# Fitting a minibinder to ATP synthase subunit delta

How does a small protein cover an oily surface that has charged residues all around it? That is the problem posed by this largely helical site on ATP synthase subunit delta from Parachlamydia. Its M36, F43, F46, F52 and V60 lie among the acids D35, D42 and E56 and the bases R45, R59 and K63.

Target sequence: MKRALSLQYAKALFRSTDALEQLNQWQSHLKAFEDMLKQSSDFQRFLISTQFSQEEKKRVLQKCYKDHFDLKFLDFIAYIVKQQKLSHLPLIIQEFSRMLNEKAGVLQAELVTAHPMDPKIIEDLKEKLKKAYQKEIKMDQQINPSIIGGGVLTIGNQMWDFSIKSRLKQMKQTLLTEIRQES

The starting binder has 71 residues and meets the target with two helices joined by a loop: SELAYREARARVGRAALNRLLAQSDDDDEGAGLSPEERAEQRARRIEAIAGLFDFDDFMYLLRMSRRRRRQ

Predicted complex (target, then binder):
């Protein structure tokens, strides 16, 4: 229920433009605005209070932030405030980011290794995955010592489990070819 | 220090916000005011509230808060 409503708000903003650059900017604005709310409970109290009219809140937002956020974004925030759904902002950001990744052709990849890997190897893997999938790769790395050795790469619904770190280096060319063939 | 100055402004801002929250928006003190005078009164109220939530103050305090937690 809370997710479904948050998706509606995210869609409303997302669908108001076709420009990928504008969508990236709004994702950044959403995250910045969430940080501002977290920094100041007084700011949050102001926005949720019934002692200030919706017009006053909208004018304050515009006065304070017109040089940092575009007016369409500020109108969206004012709308969320008017609907008393500011508490949904974290889920709105999550849903907006999901839609943006899908539109931009960004693949989320997770690499879990027993030990830290050489950044050069990580970057080379990322570039080869980018070429194989014809999409930008957002690589998240984690260290899990519970893995006996090597690592685990997850892309979408698919997972590749490597047994040994030295084998990962040895097989990186072969692995990228097999990933391409398995699509 | 810059941090101390901005934190002091935030504390003064909280007191000002508490006073504004205690006021009634439907007050009839403006019964003798023209539409133009009421608009000016509202504009001054908006200006006072806007002064409490400066963007640069937010960004500075956020940066300093993140440094403290990481140390």
């Amino acid at each position: 229920m809370k997710r479904a409503l948050s998706l509606q708000y995210a869609k409303a903003l997302f669908r108001s433009t076709d420009a990928l650059e504008q969508l990236n900017q709004w994702q950044s604005h959403l995250k910045a605005f969430e940080d501002m709310l977290k920094q100041s409970s007084d700011f949050q109290r102001f926005l949720i209070s019934t002692q200030f009219s919706q017009e006053e809140k909208k004018r304050v937002l515009q006065k304070c932030y017109k040089d940092h956020f575009d007016l369409k974004f500020l109108d969206f925030i004012a709308y969320i405030v008017k609907q008393q759904k500011l508490s949904h902002l974290p889920l709105i950001i999550q849903e907006f980011s999901r839609m943006l990744n899908e539109k931009a052709g960004v693949l989320q990849a997770e690499l879990v290794t027993a030990h830290p890997m050489d950044p050069k190897i990580i970057e080379d893997l990322k570039e080869k995955l980018k070429k194989a999938y014809q999409k930008e790769i957002k690589m998240d790395q984690q260290i899990n010592p519970s893995i006996i050795g090597g690592g685990v790469l997850t892309i979408g619904n698919q997972m590749w489990d490597f047994s040994i770190k030295s084998r990962l280096k040895q097989m990186k060319q072969t692995l990228l070819t097999e990933i391409r063939q398995e699509s | 220090s810059e941090l101390a100055y901005r934190e002091a402004r935030a504390r003064v801002g909280r007191a000002a916000l508490n006073r504004l929250l205690a006021q009634s928006d439907d007050d009839d003190e403006g019964a003798g005011l023209s539409p133009e005078e009421r608009a000016e009164q509202r504009a001054r109220r908006i200006e006072a509230i806007a002064g409490l939530f400066d963007f640069d103050d937010f960004m500075y305090l956020l940066r300093m808060s993140r440094r403290r937690r990481r140390q």

All structures and binding effects here, however believable, are computed predictions and have not been measured. Every mutation is in the binder, and each design is built on and compared with the best design so far.

## The aromatic residues of helix 2

What does F58Y do in the binder's second helix?

Result: The modelled interface deteriorates sharply. The original F58 lies against target M36, Q39, S40 and F43, while the tyrosine version cannot be placed reliably. The added hydroxyl may lack room or a hydrogen-bond partner, and F58 stays.

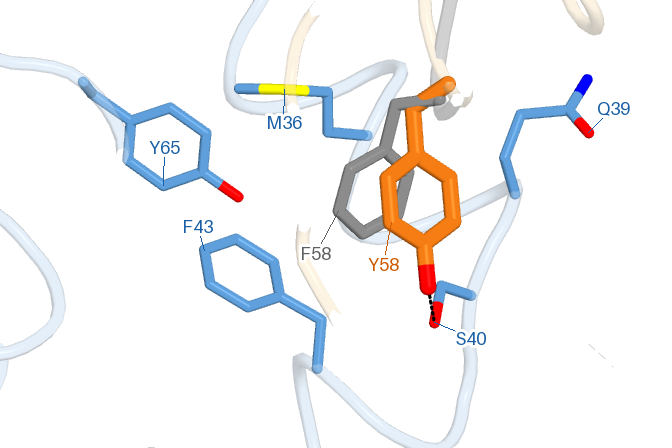
F58Y near target M36, Q39, S40 and F43, with the old side chain gray, the new one orange and target residues blue. Only one of the repeated predictions is pictured each time, with dashes for its possible hydrogen bonds; the text follows the consensus of the predictions, so the two can differ.

How does F53V fare, earlier in the same helix?

Result: Here too the modelled interface deteriorates badly. Binder F53 rests on target D42, F43 and F46, and its backbone hydrogen-bonds to Y65. With valine the binding mode becomes uncertain, perhaps because a short, branched side chain cannot fill the ring's space.

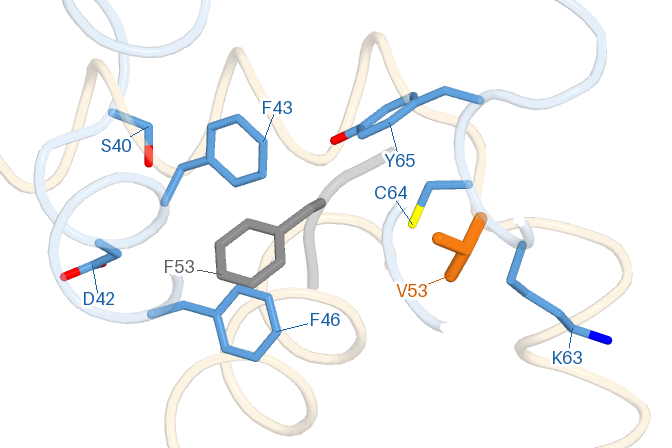
F53V laid onto the earlier pose, near target D42, F43, F46 and Y65.

## The edge at target E56

What happens with R42A, also in helix 2?

Result: The modelled interface deteriorates. Binder R42 leans on target E56 and forms a salt bridge with it. Alanine has neither the reach nor the charge for that, and this design has no dependable placement.

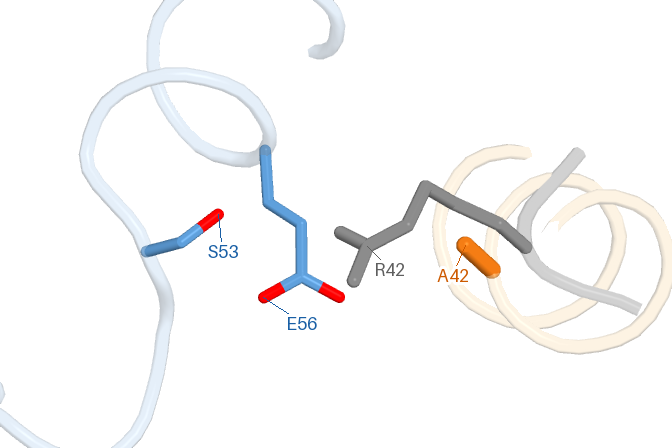
R42A beside target S53 and E56.

And with R42W at the same position?

Result: A steep deterioration of the modelled interface follows. Tryptophan is large but cannot replace the salt bridge to target E56, and the docking is again uncertain. Together, these substitutions suggest that positive charge matters more here than bulk, so arginine remains.

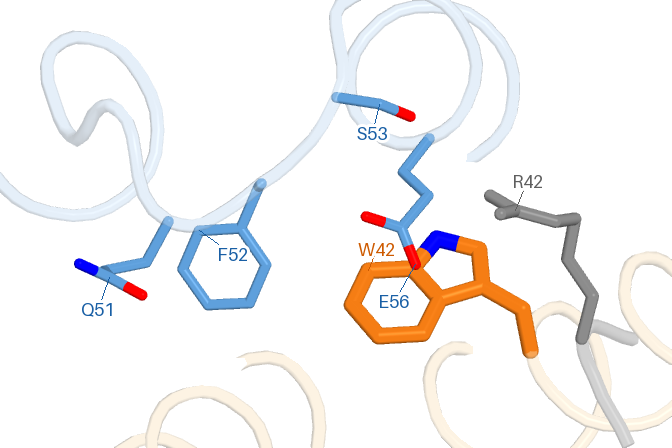
R42W laid onto the earlier pose, near target Q51, F52, S53 and E56.

## The loop and the middle of helix 2

What is the effect of D28P in the binder's loop?

Result: The modelled interface improves, and D28P is carried forward. Neither residue holds a steady contact with the target, but other contacts shift. Binder L17 gains target F46, L21 moves from target Q51 to target R45, and R42 hydrogen-bonds to the target's Q51 backbone. Meanwhile, binder R45 loses target F52 and E56. Proline restricts the backbone, so it may act indirectly on how the helices sit.

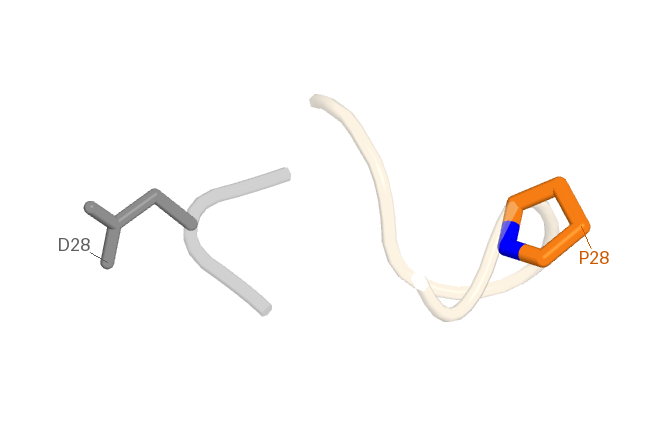
D28P with the old binder laid onto the new pose and no target residue close enough to draw.

What comes of D57F, in helix 2?

Result: This mutation improves the modelled interface and is kept. It trades a negative charge for an oily ring, yet neither side chain touches the target consistently in this comparison, and binder A50 loses its contact with target V60. The contacts do not explain the gain.

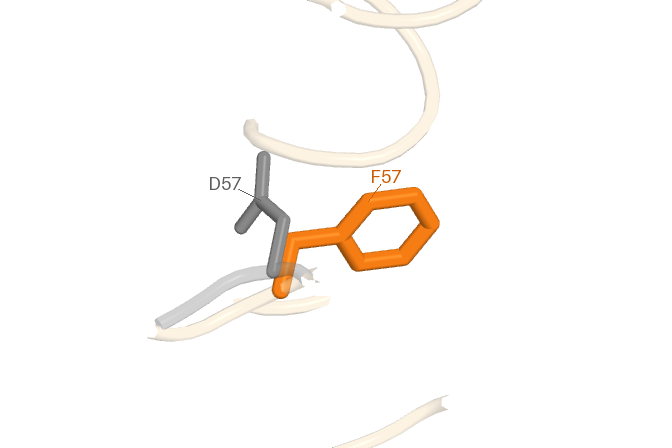
D57F, with no target residue close enough to draw.

How does the same helix respond to G51D?

Result: The modelled interface improves, so G51D joins D28P and D57F. Glycine makes no lasting contact, whereas aspartate forms a salt bridge with target K63, a likely source of the benefit. Elsewhere, binder Q23, A50 and Y60 pick up target Q51, V60 and M36 respectively, while L52 lets go of target D42.

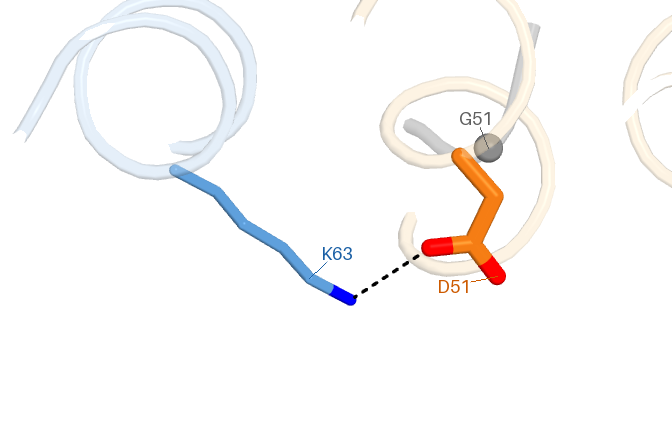
G51D beside target K63.

## Along the hydrophobic face

What does L17W bring to helix 1?

Result: It brings a severe deterioration of the modelled interface. Binder L17 nestles against target D42, F46 and F52, but with tryptophan no convincing arrangement emerges. The double ring is probably too bulky for the space leucine occupies.

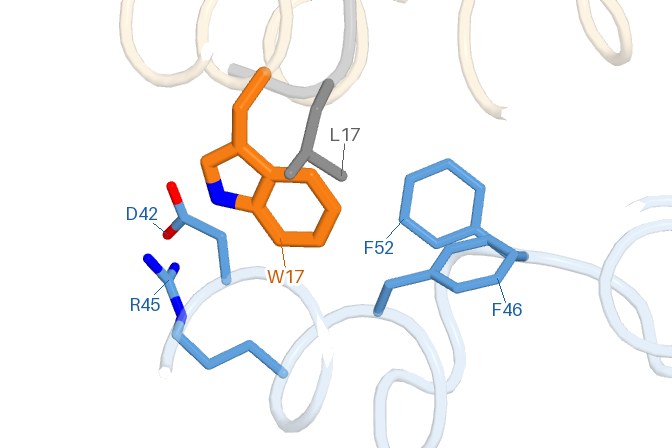
L17W near target D42, R45, F46 and F52.

Back in helix 2, what about F53N?

Result: The modelled interface deteriorates heavily. By now binder F53 touches target V60 as well as D42, F43 and F46, and asparagine leaves the complex poorly defined. Since oily valine and polar asparagine both do badly, the position seems to need a large nonpolar surface.

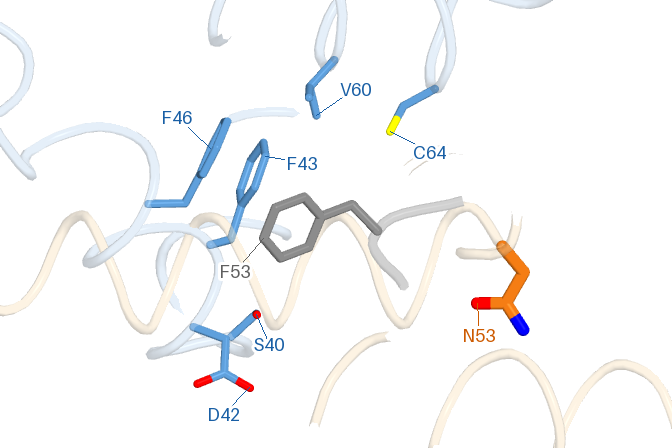
F53N laid onto the earlier pose, near target D42, F43, F46 and V60.

What follows from Y60G, farther along that helix?

Result: The modelled interface deteriorates, and Y60 stays. The tyrosine covers target A32, D35 and M36 and hydrogen-bonds to D35, whereas glycine only grazes Q39. Binder F57 also loses a contact with target F69, though L52 regains target D42. Lost packing and hydrogen bonding probably contribute, as may glycine's tendency to loosen helices.

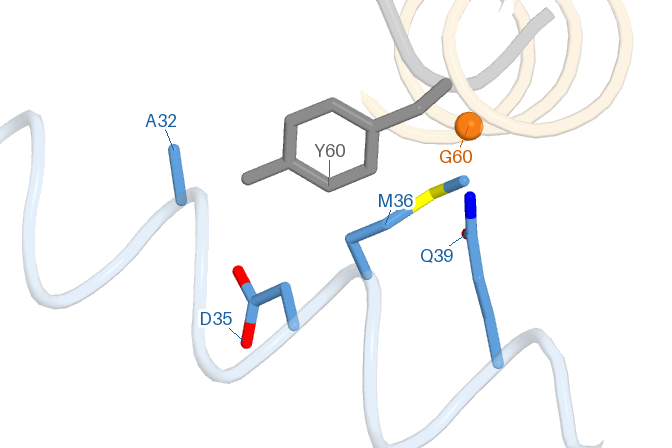
Y60G near target A32, D35, M36 and Q39.

How does L21K play out in helix 1?

Result: The modelled interface deteriorates greatly. Binder L21 sits against target R45 and F52, and the lysine design finds no trustworthy position. Lysine would bring a positive charge close to both an arginine and an oily ring, a plausible double penalty.

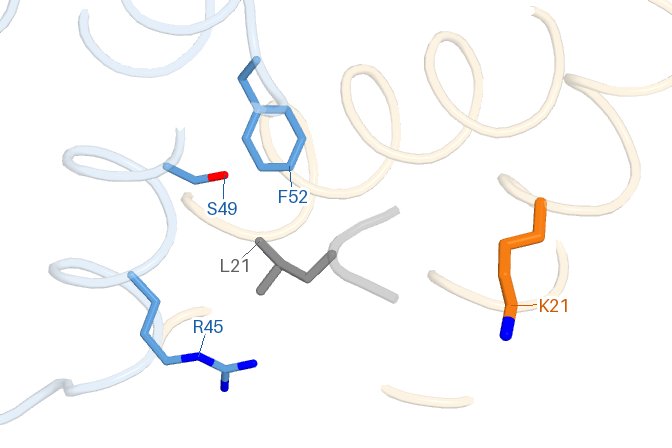
L21K laid onto the earlier pose, near target R45, S49 and F52.

Where does F57I, in helix 2, leave the design?

Result: The modelled interface holds roughly steady, and F57 is retained. Although it had no stable contact when introduced, F57 in the best design so far lies against target M36, Y65, H68 and F69. Isoleucine keeps M36, Y65 and H68 and exchanges F69 for C64, while binder F53 gains target C64 and L52 gains target D42. An aromatic ring appears to be optional here.

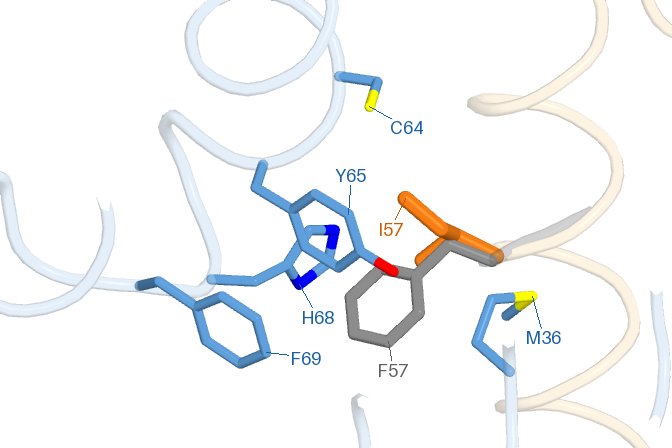
F57I among target M36, C64, Y65, H68 and F69.

What does I49Y change in the same helix?

Result: The modelled interface deteriorates by a wide margin. Binder I49 fits against target F46 and F52, and with tyrosine the binder's location is in doubt. This echoes L17W, which faces the same target rings, and suggests that they leave little room for bigger side chains.

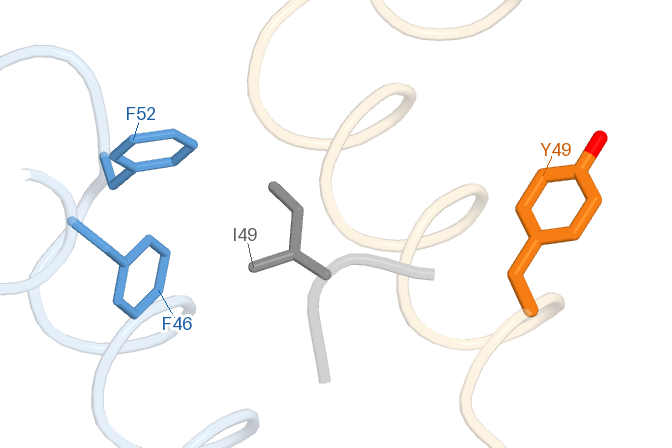
I49Y laid onto the earlier pose, near target F46 and F52.

## Around target K63 and Y65

What difference does D51E make in helix 2?

Result: The modelled interface deteriorates. Binder D51 pairs with target K63, but glutamate, with the same charge and one more carbon, makes no persistent contact. Binder Q23, F53 and D56 also lose target Q51, V60 and S40 respectively. Gains elsewhere, including hydrogen bonds from binder N18 to target R45 and from the F53 backbone to target Y65, do not compensate. Side-chain length seems to matter as well as charge.

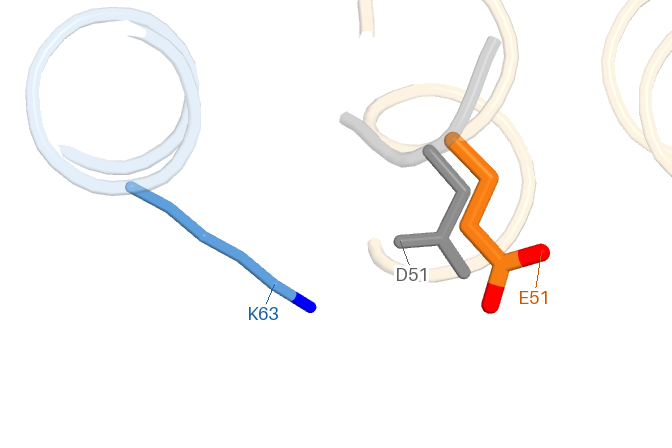
D51E beside target K63.

How does F57A turn out?

Result: With alanine, the modelled interface deteriorates. The contacts of binder F57 with target M36, Y65, H68 and F69 disappear, and Y60 slips off target A32. Since isoleucine is tolerated, the likely requirement is enough hydrophobic bulk to reach this patch.

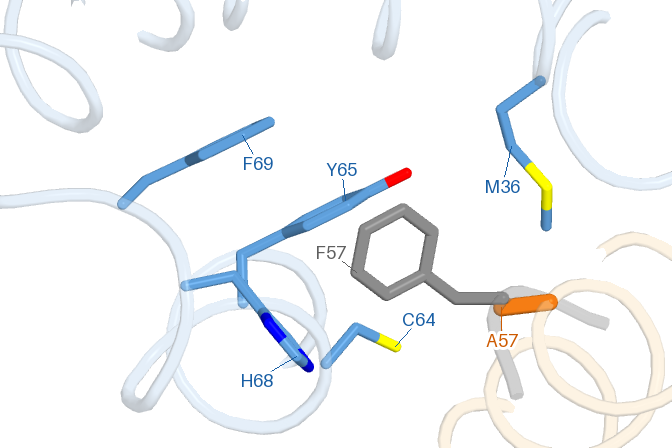
F57A near target M36, C64, Y65, H68 and F69.

What is the outcome of E47L, also in helix 2?

Result: The modelled interface deteriorates. Leucine still touches target K63 but cannot reproduce the salt bridge of binder E47. Binder D51 loses its bridge to K63 too, and A50 and F53 leave target V60, despite added contacts with target D42, E56 and Y65. E47 may help hold the lysine where D51 can reach it.

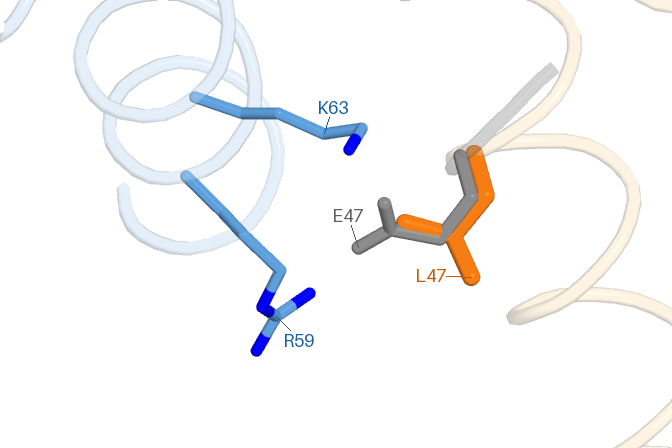
E47L near target R59 and K63.

## What this target wants

The best design overall is D28P/G51D/D57F. Its modelled interface is greatly improved over the start and is predicted with confidence.

Final sequence: SELAYREARARVGRAALNRLLAQSDDDPEGAGLSPEERAEQRARRIEAIADLFDFDFFMYLLRMSRRRRRQ

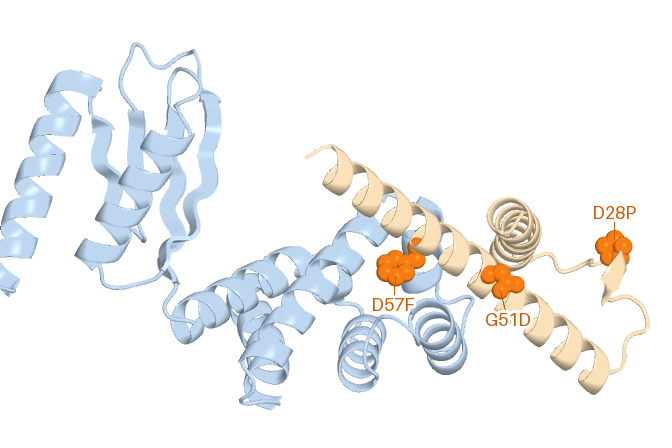
The final complex, with the target pale blue, the binder pale orange and the side chains that differ from the start as orange spheres.

The predictions favor a closely fitted hydrophobic center. That means moderately sized aliphatic residues at binder L17, L21 and I49 around target F52, and phenylalanine at binder 53 against target F43 and F46. Binder 57 needs a substantial oily side chain, either phenylalanine or isoleucine, near target M36 and Y65. Binder Y60 supplies both a ring for target M36 and a hydrogen bond to target D35.

At the edges, the predictions favor complementary charges: binder R42 opposite target E56, and binder E47 and the short D51 opposite target K63. Proline is preferred to aspartate at loop position 28, apparently for indirect reasons.

The changes to avoid in the binder are larger aromatics at 17 or 49, lysine at 21, small residues at 53, 57 or 60, loss of charge at 42 or 47, and a longer acid at 51. Tyrosine at 58 is also disfavored, although that comparison uses the starting design, and F58 makes no steady target contact in the final model.